Side-chain changes in a minibinder against a Staphylococcus epidermidis protein

The target is the phage integrase SAM-like domain-containing protein of Staphylococcus epidermidis.

Target sequence: MLLKNESSLASWIDKYLEVYRKDKISNSTYQNELFIKNRILRYFGKVLIKDITPIMYQQFLNWLKEENYARSTANQSRLLLNNVLKKAYMQGAIETNLSTDCMLPYYKPQKNTMVRSK

Starting binder: MSEQEKAIRKAIKESGRPGFIGIYDDFVHVQVFDKNGDFPEPVFDAEFDTIEEAAEAVIKYLNQ

Predicted complex (target, then binder):
């Protein structure tokens, strides 16, 4: 079912990708951004964008490390989500620019190959 | 393009799986996804100090 309420995080990510990305970046990069969208929504589900707090966002970033994503993968997710949240803030859908204060957790220097389970 | 980068790209292409390579000044990042896309998460997701290490690891992973 398509979300009919444009205030959900999912609808804001879809609008961001359609308006600002789809025809402005390579197909390969766009495919990666669709995977990033799915990753973000696996954590947040059907959350309304106005209900996202700085603590929830920091917990998401910590969760990416706990799930054994590489730092670059977590950073890709952070950057896409930051851009979406910034657009929502600029349009008045949220009261706080959440993109300014949340940080990736510490990652040890890259060691051996990391294979995530099925 | 280096021989190692060509080898990584060839191996990912031959696997039929989505994959992405980021080459940066001091590390290499490689992601390889599940073939069918029903689970849109990287199954292989790692950073390496060098392209040589990346090629060895990715090709070994894809050949198992």
């Amino acid at each position: 079912m398509l979300l009919k309420n444009e205030s959900s995080l999912a609808s804001w990510i879809d609008k961001y990708l359609e308006v600002y990305r789809k025809d402005k970046i390579s197909n390969s990069t766009y495919q990666n951004e669709l995977f990033i969208k799915n990753r973000i929504l696996r954590y947040f589900g059907k959350v309304l964008i106005k209900d996202i707090t700085p603590i929830m966002y920091q917990q998401f970033l910590n969760w990416l490390k706990e799930e054994n994503y590489a730092r670059s993968t977590a950073n890709q997710s952070r950057l896409l989500l930051n851009n979406v949240l910034k657009k929502a803030y600029m349009q008045g859908a949220i009261e706080t620019n959440l993109s300014t204060d949340c940080m990736l957790p510490y990652y040890k220097p890259q060691k051996n190959t990391m294979v995530r389970s099925k | 393009m280096s021989e190692q980068e060509k080898a990584i790209r060839k191996a990912i292409k031959e696997s039929g799986r989505p994959g992405f390579i980021g080459i940066y000044d001091d590390f290499v990042h490689v992601q390889v996804f599940d073939k069918n896309g029903d689970f849109p998460e990287p199954v292989f997701d790692a950073e390496f100090d060098t392209i040589e290490e990346a090629a060895e690891a990715v090709i070994k992973y894809l050949n198992q």

No measurements stand behind the structures and binding outcomes described here; all are computed predictions.

1. With leucine in place of Asp45, in the binder's third strand, the mutant is predicted to bind more weakly than its parent, the best design so far (here the starting one). Asp45 hydrogen-bonds to target Thr73 and the Ala70 backbone, and its main chain pairs with target Met114. The mutant cannot be placed reliably, plausibly because leucine forms no side-chain hydrogen bonds. The parent stands.

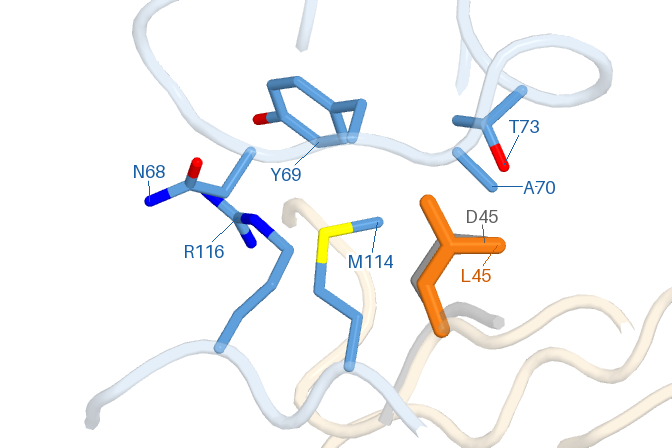
Leucine (orange) in place of Asp45 (gray), overlaid on the parent's pose, with target Ala70, Thr73 and Met114 (blue). In every panel, a dashed line is a polar contact in that particular model; the discussion ignores those that don't recur across predictions.

2. Calculations indicate that aspartate in place of Phe20, isoleucine in place of His29 and glutamate in place of Pro42 together disfavor complex formation. In the parent, which is retained, Phe20 lies against target Asn32 and Phe35, His29 hydrogen-bonds to target Thr73, and Pro42 rests on target Tyr69. The mutant has no dependable binding geometry, and no single change can be blamed.

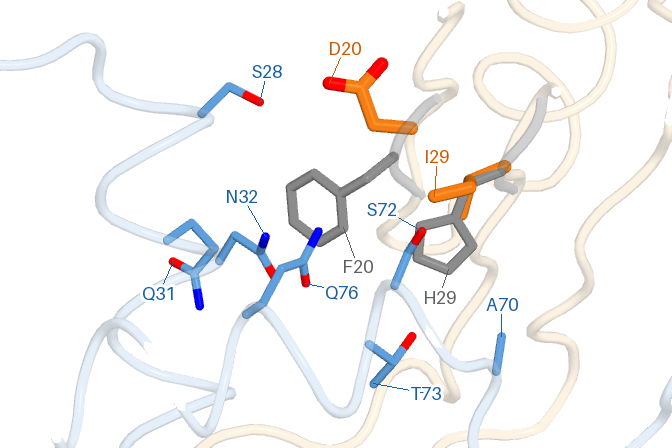
Isoleucine and aspartate in place of His29 and Phe20, overlaid on the parent's pose, with target Asn32, Ser72 and Thr73.

3. It would seem that histidine in place of Arg17, methionine in place of Gln31 and aspartate in place of Glu47 leave predicted affinity higher. Loop position 17 has no lasting contact either way. Met31 trades a hydrogen bond to target Thr73 for packing, while Asp47 keeps the bonds to target Ser72. Binder Phe20 loses target Phe35, and binder Val43 its backbone pairing with target Arg116. This comparison cannot apportion the gain, and all three changes carry forward.

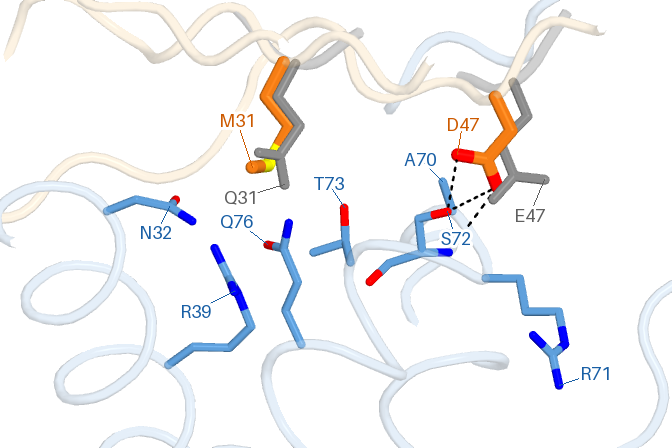
Aspartate and methionine in place of Glu47 and Gln31, with target Ser72 and Thr73.

4. With threonine in place of Gly22, the mutant is predicted to bind more tightly and becomes the parent. This first-strand position, previously out of contact, now grazes target Gln76, and binder Phe20 gains packing against target Gln31 and Phe35. Threonine suits a β-strand better than glycine does, so a steadier sheet may contribute.

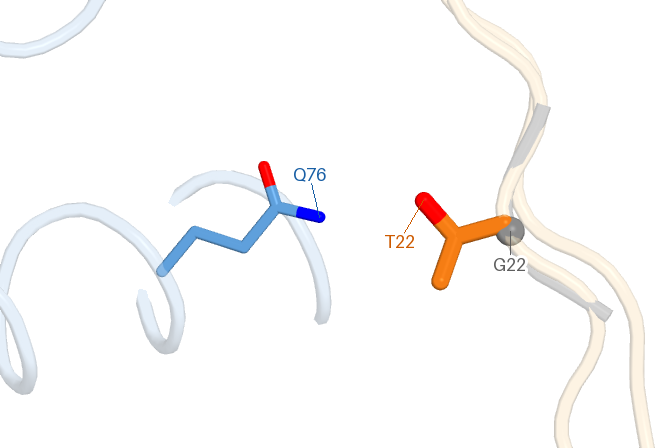
Threonine in place of Gly22, with target Gln76.

5. Calculations indicate that isoleucine in place of Pro18 is roughly neutral toward complex formation. This loop residue shifts from target Phe35 to target Gln31. Binder Phe39 loses its packing, while binder Pro40, Glu41 and Pro42 gain contacts, including a salt bridge to target Arg39. Gains and losses may cancel, and the parent stays.

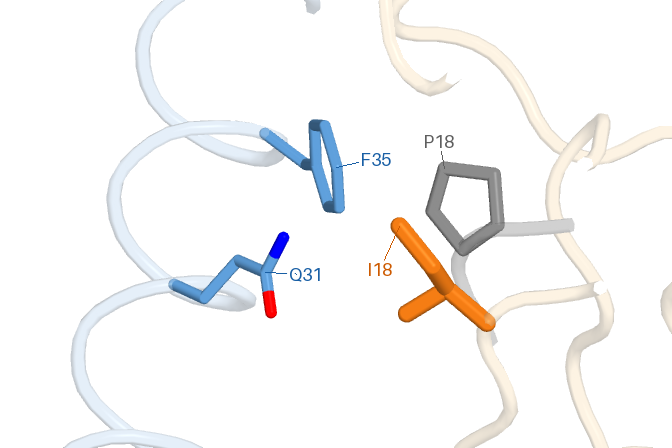
Isoleucine in place of Pro18, with target Gln31 and Phe35.

6. Serine in place of Pro18 appears to leave predicted affinity much lower. Proline rests on target Phe35, whereas the small, polar serine finds no regular partner, and binder Phe39 also leaves target Leu34 and Phe35. New contacts around target Ser72 apparently cannot repay the lost nonpolar packing. Proline is kept.

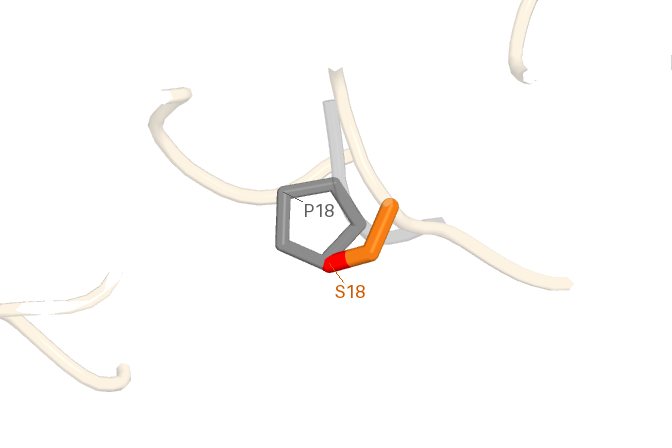
Serine in place of Pro18, with the parent overlaid on the mutant's pose and no target residue near enough to draw.

7. With valine in place of Pro42, the mutant is predicted to bind far more weakly than the parent. Proline contacts target Tyr69 and Met114; valine keeps only Tyr69. Beyond that loss, the proline ring may be needed to shape the loop entering the third strand. The change is dropped.

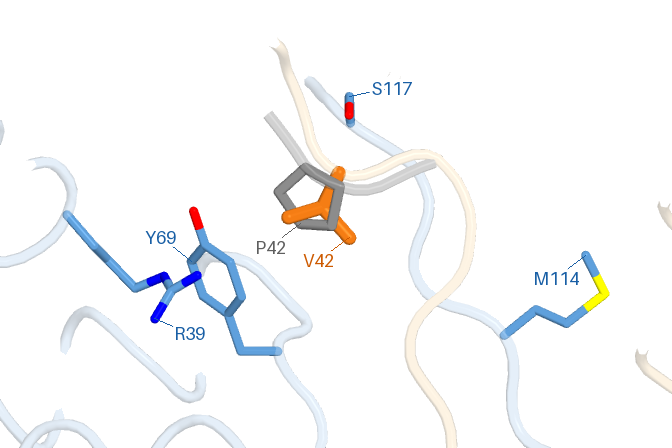
Valine in place of Pro42, with target Tyr69 and Met114.

8. Calculations indicate that leucine in place of Phe27 favors complex formation, and this mutant becomes the parent. Either side chain at this second-strand position only brushes target Ser72, and binder Asp45 loses its packing against target Tyr69. The contacts do not explain the gain.

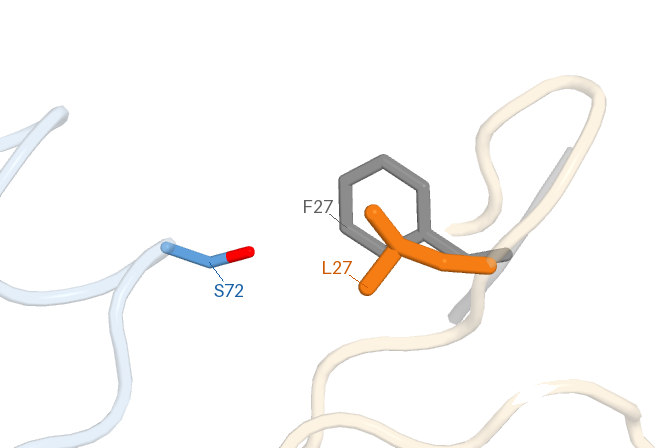
Leucine in place of Phe27, with target Ser72.

9. It would seem that alanine in place of Ser15 leaves computed affinity much lower. Neither residue, in the first helix, holds a target contact, so the interface offers no explanation. The hydroxyl may support the binder's own structure, and serine stays.

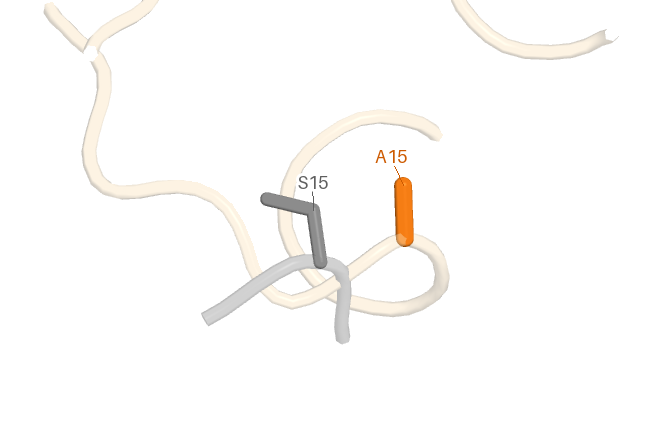
Alanine in place of Ser15, with no target residue near enough to draw.

10. With leucine in place of Ala55, the mutant is predicted to bind more weakly and is set aside. This second-helix position is off the interface before and after, and binder Asp45 even regains target Tyr69. Contacts do not account for the loss; the larger side chain might disturb the fold.

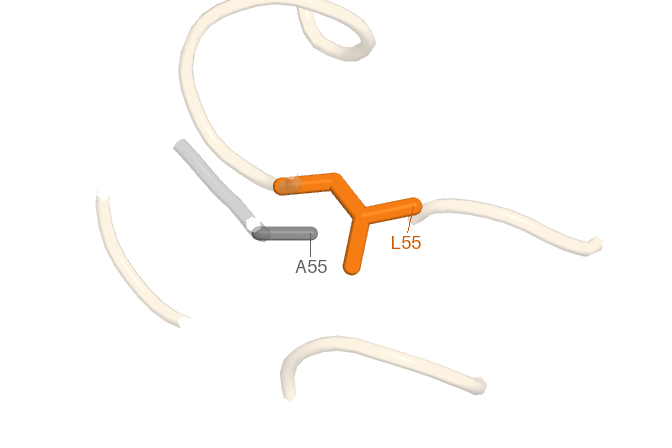
Leucine in place of Ala55, with no target residue near enough to draw.

11. Calculations indicate that arginine in place of Asp45, with methionine in place of both Leu62 and Gln64, strongly disfavors complex formation. In the parent, Asp45 bonds to target Ala70, Thr73 and Met114, the Leu62 backbone bonds to target Lys118, and Gln64 skims that lysine. No trustworthy complex emerges for the mutant. A long cation in the aspartate's site is the likeliest cause, given mutant 1, but is not tested alone. The parent stands.

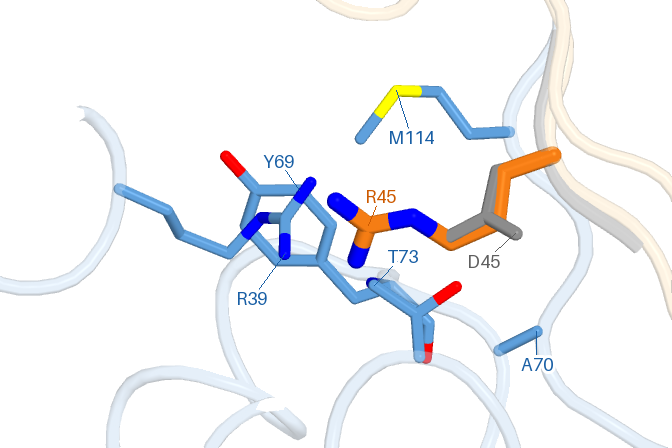
Arginine in place of Asp45, overlaid on the parent's pose, with target Arg39, Ala70, Thr73 and Met114.

12. Serine in place of Phe20 seems to leave predicted affinity lower. The first-strand phenyl ring covers target Gln31, Asn32 and Phe35, while serine, probably too small, holds none of them. Binder Pro18 also loses target Phe35, and binder His29 its hydrogen bond to target Gln76. Phenylalanine is kept.

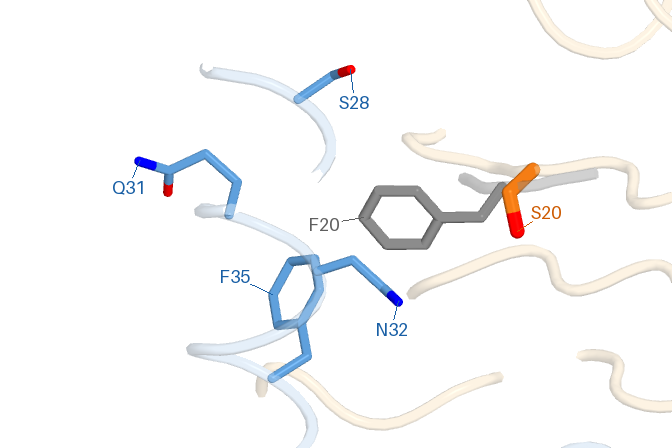
Serine in place of Phe20, with target Gln31, Asn32 and Phe35.

13. With valine in place of Ala46, the mutant is predicted to bind more tightly and becomes the parent. Alanine sits against target Thr113, whereas valine lightly touches target Ala70, Thr113, Met114 and Val115. Binder Met31 gains packing against target Arg39 and Tyr69. The β-branched side chain may firm up the third strand and improve the sheet's fit.

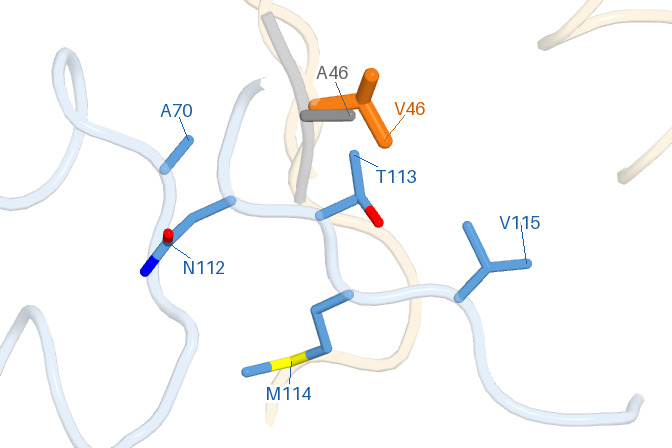
Valine in place of Ala46, with target Ala70, Thr113, Met114 and Val115.

14. Calculations indicate that methionine in place of Asp47 strongly disfavors complex formation. The third-strand aspartate hydrogen-bonds to the backbone of target Arg71 and Ser72 and to the Ser72 hydroxyl. A thioether is a poor substitute for that carboxylate, which may be why the mutant's placement is uncertain. Aspartate stays.

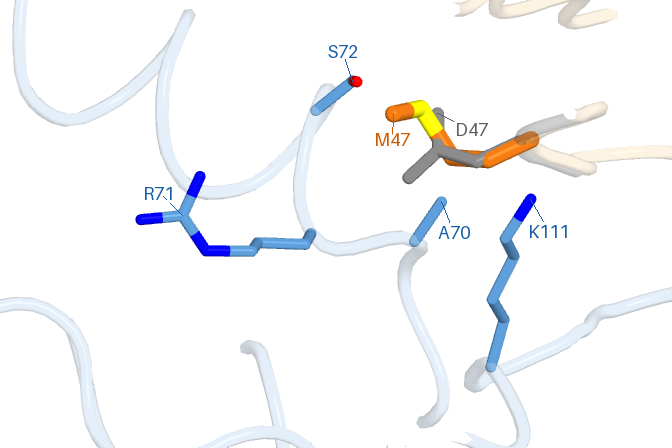
Methionine in place of Asp47, overlaid on the parent's pose, with target Arg71 and Ser72.

15. It would seem that glutamate in place of Asp47, tyrosine in place of Phe48 and histidine in place of Leu62 leave predicted affinity much lower. In the parent, Asp47 bonds to target Arg71 and Ser72, Phe48 has no persistent contact, and the Leu62 backbone bonds to target Lys118. The mutant yields no reliable complex, so the effects cannot be separated. None is carried forward.

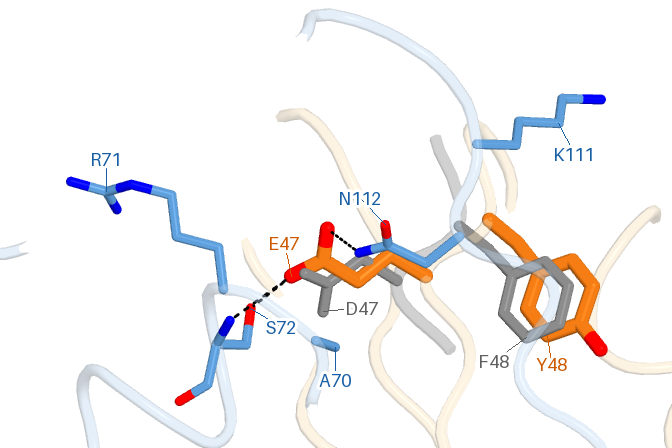
Glutamate and tyrosine in place of Asp47 and Phe48, with target Arg71, Ser72 and Lys111.

16. With alanine in place of Val43, the mutant is predicted to bind far more weakly. In this parent Val43 pairs, backbone to backbone, with target Arg116; alanine merely grazes target Val115. Binder Tyr24 loses its bond to target Gln76 and binder Met31 loses packing, although binder Glu41 gains a bond to target Tyr69. Valine's strand preference probably supports the pairing, and it is retained.

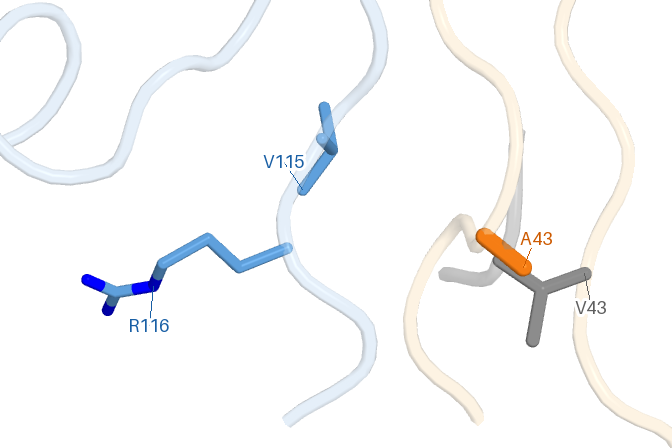
Alanine in place of Val43, with target Val115 and Arg116.

17. Calculations indicate that glutamate in place of Asp47, on its own, disfavors complex formation. Glutamate keeps the bonds to target Ser72 and adds packing against target Ala70, but loses the Arg71 backbone. Binder Tyr24 and His29 release target Gln76, and binder Met31 leaves target Arg39. The shorter aspartate, which stays, seems to seat the sheet better and may have contributed to the gain in mutant 3.

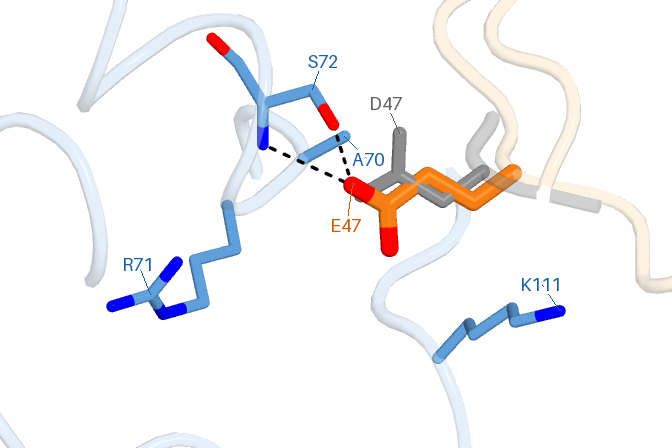
Glutamate in place of Asp47, with target Ala70, Arg71 and Ser72.

18. Isoleucine in place of Pro18, made on the present parent, appears to leave predicted affinity lower and is not kept. Isoleucine retains proline's contact with target Phe35 and adds target Gln31. However, binder Tyr24 loses target Gln76, and binder Met31 loses target Arg39 and Tyr69. The same change is about neutral in mutant 5, so its cost seems to depend on the surrounding interface.

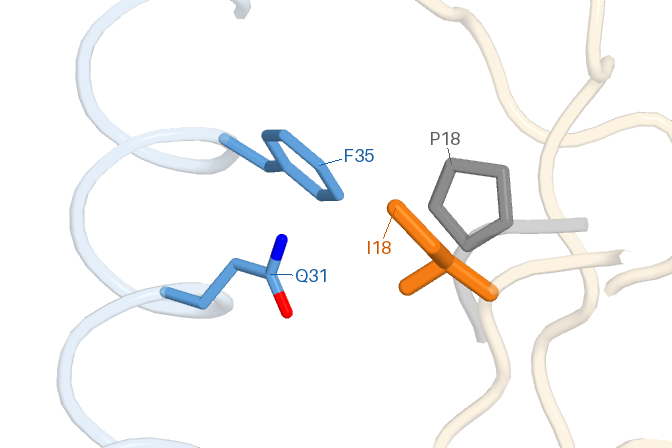
Isoleucine in place of Pro18, with target Gln31 and Phe35.

The best design overall is mutant 13, which has a confidently modelled interface and is predicted to bind far better than the starting binder. Its new residues are His17, Thr22, Leu27, Met31, Val46 and Asp47.

Final binder: MSEQEKAIRKAIKESGHPGFITIYDDLVHVMVFDKNGDFPEPVFDVDFDTIEEAAEAVIKYLNQ

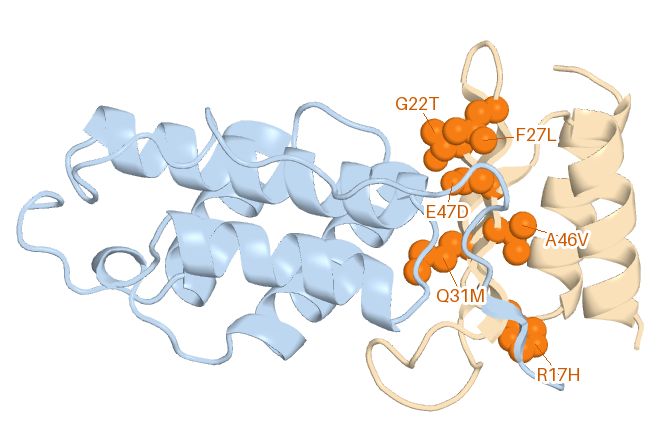
The final complex, with the target pale blue, the binder pale orange and the side chains that differ from the start as orange spheres.

The predictions favor a binder whose third strand pairs with the backbone of target Met114 and Arg116, with β-branched valines at binder positions 43 and 46. That strand also presents two short carboxylates: Asp45 to target Ala70 and Thr73, and Asp47 to target Arg71 and Ser72. Alongside, binder His29 and Tyr24 hydrogen-bond to target Gln76, Met31 lies against target Arg39, Tyr69 and Thr73, and Glu41 forms a salt bridge with target Arg42.

They also favor nonpolar rings around target Phe35, supplied by binder Pro18, Phe20, Phe33, Phe39 and Pro40, and proline at binder position 42 against target Tyr69 and Met114. Positions with little or no contact matter too: binder Ser15, Thr22, Leu27 and Ala55 are each preferred to the one alternative examined.

By the same predictions, a designer should avoid nonpolar or longer replacements for the two aspartates, small polar residues at binder positions 18 and 20, valine at 42 and alanine at 43.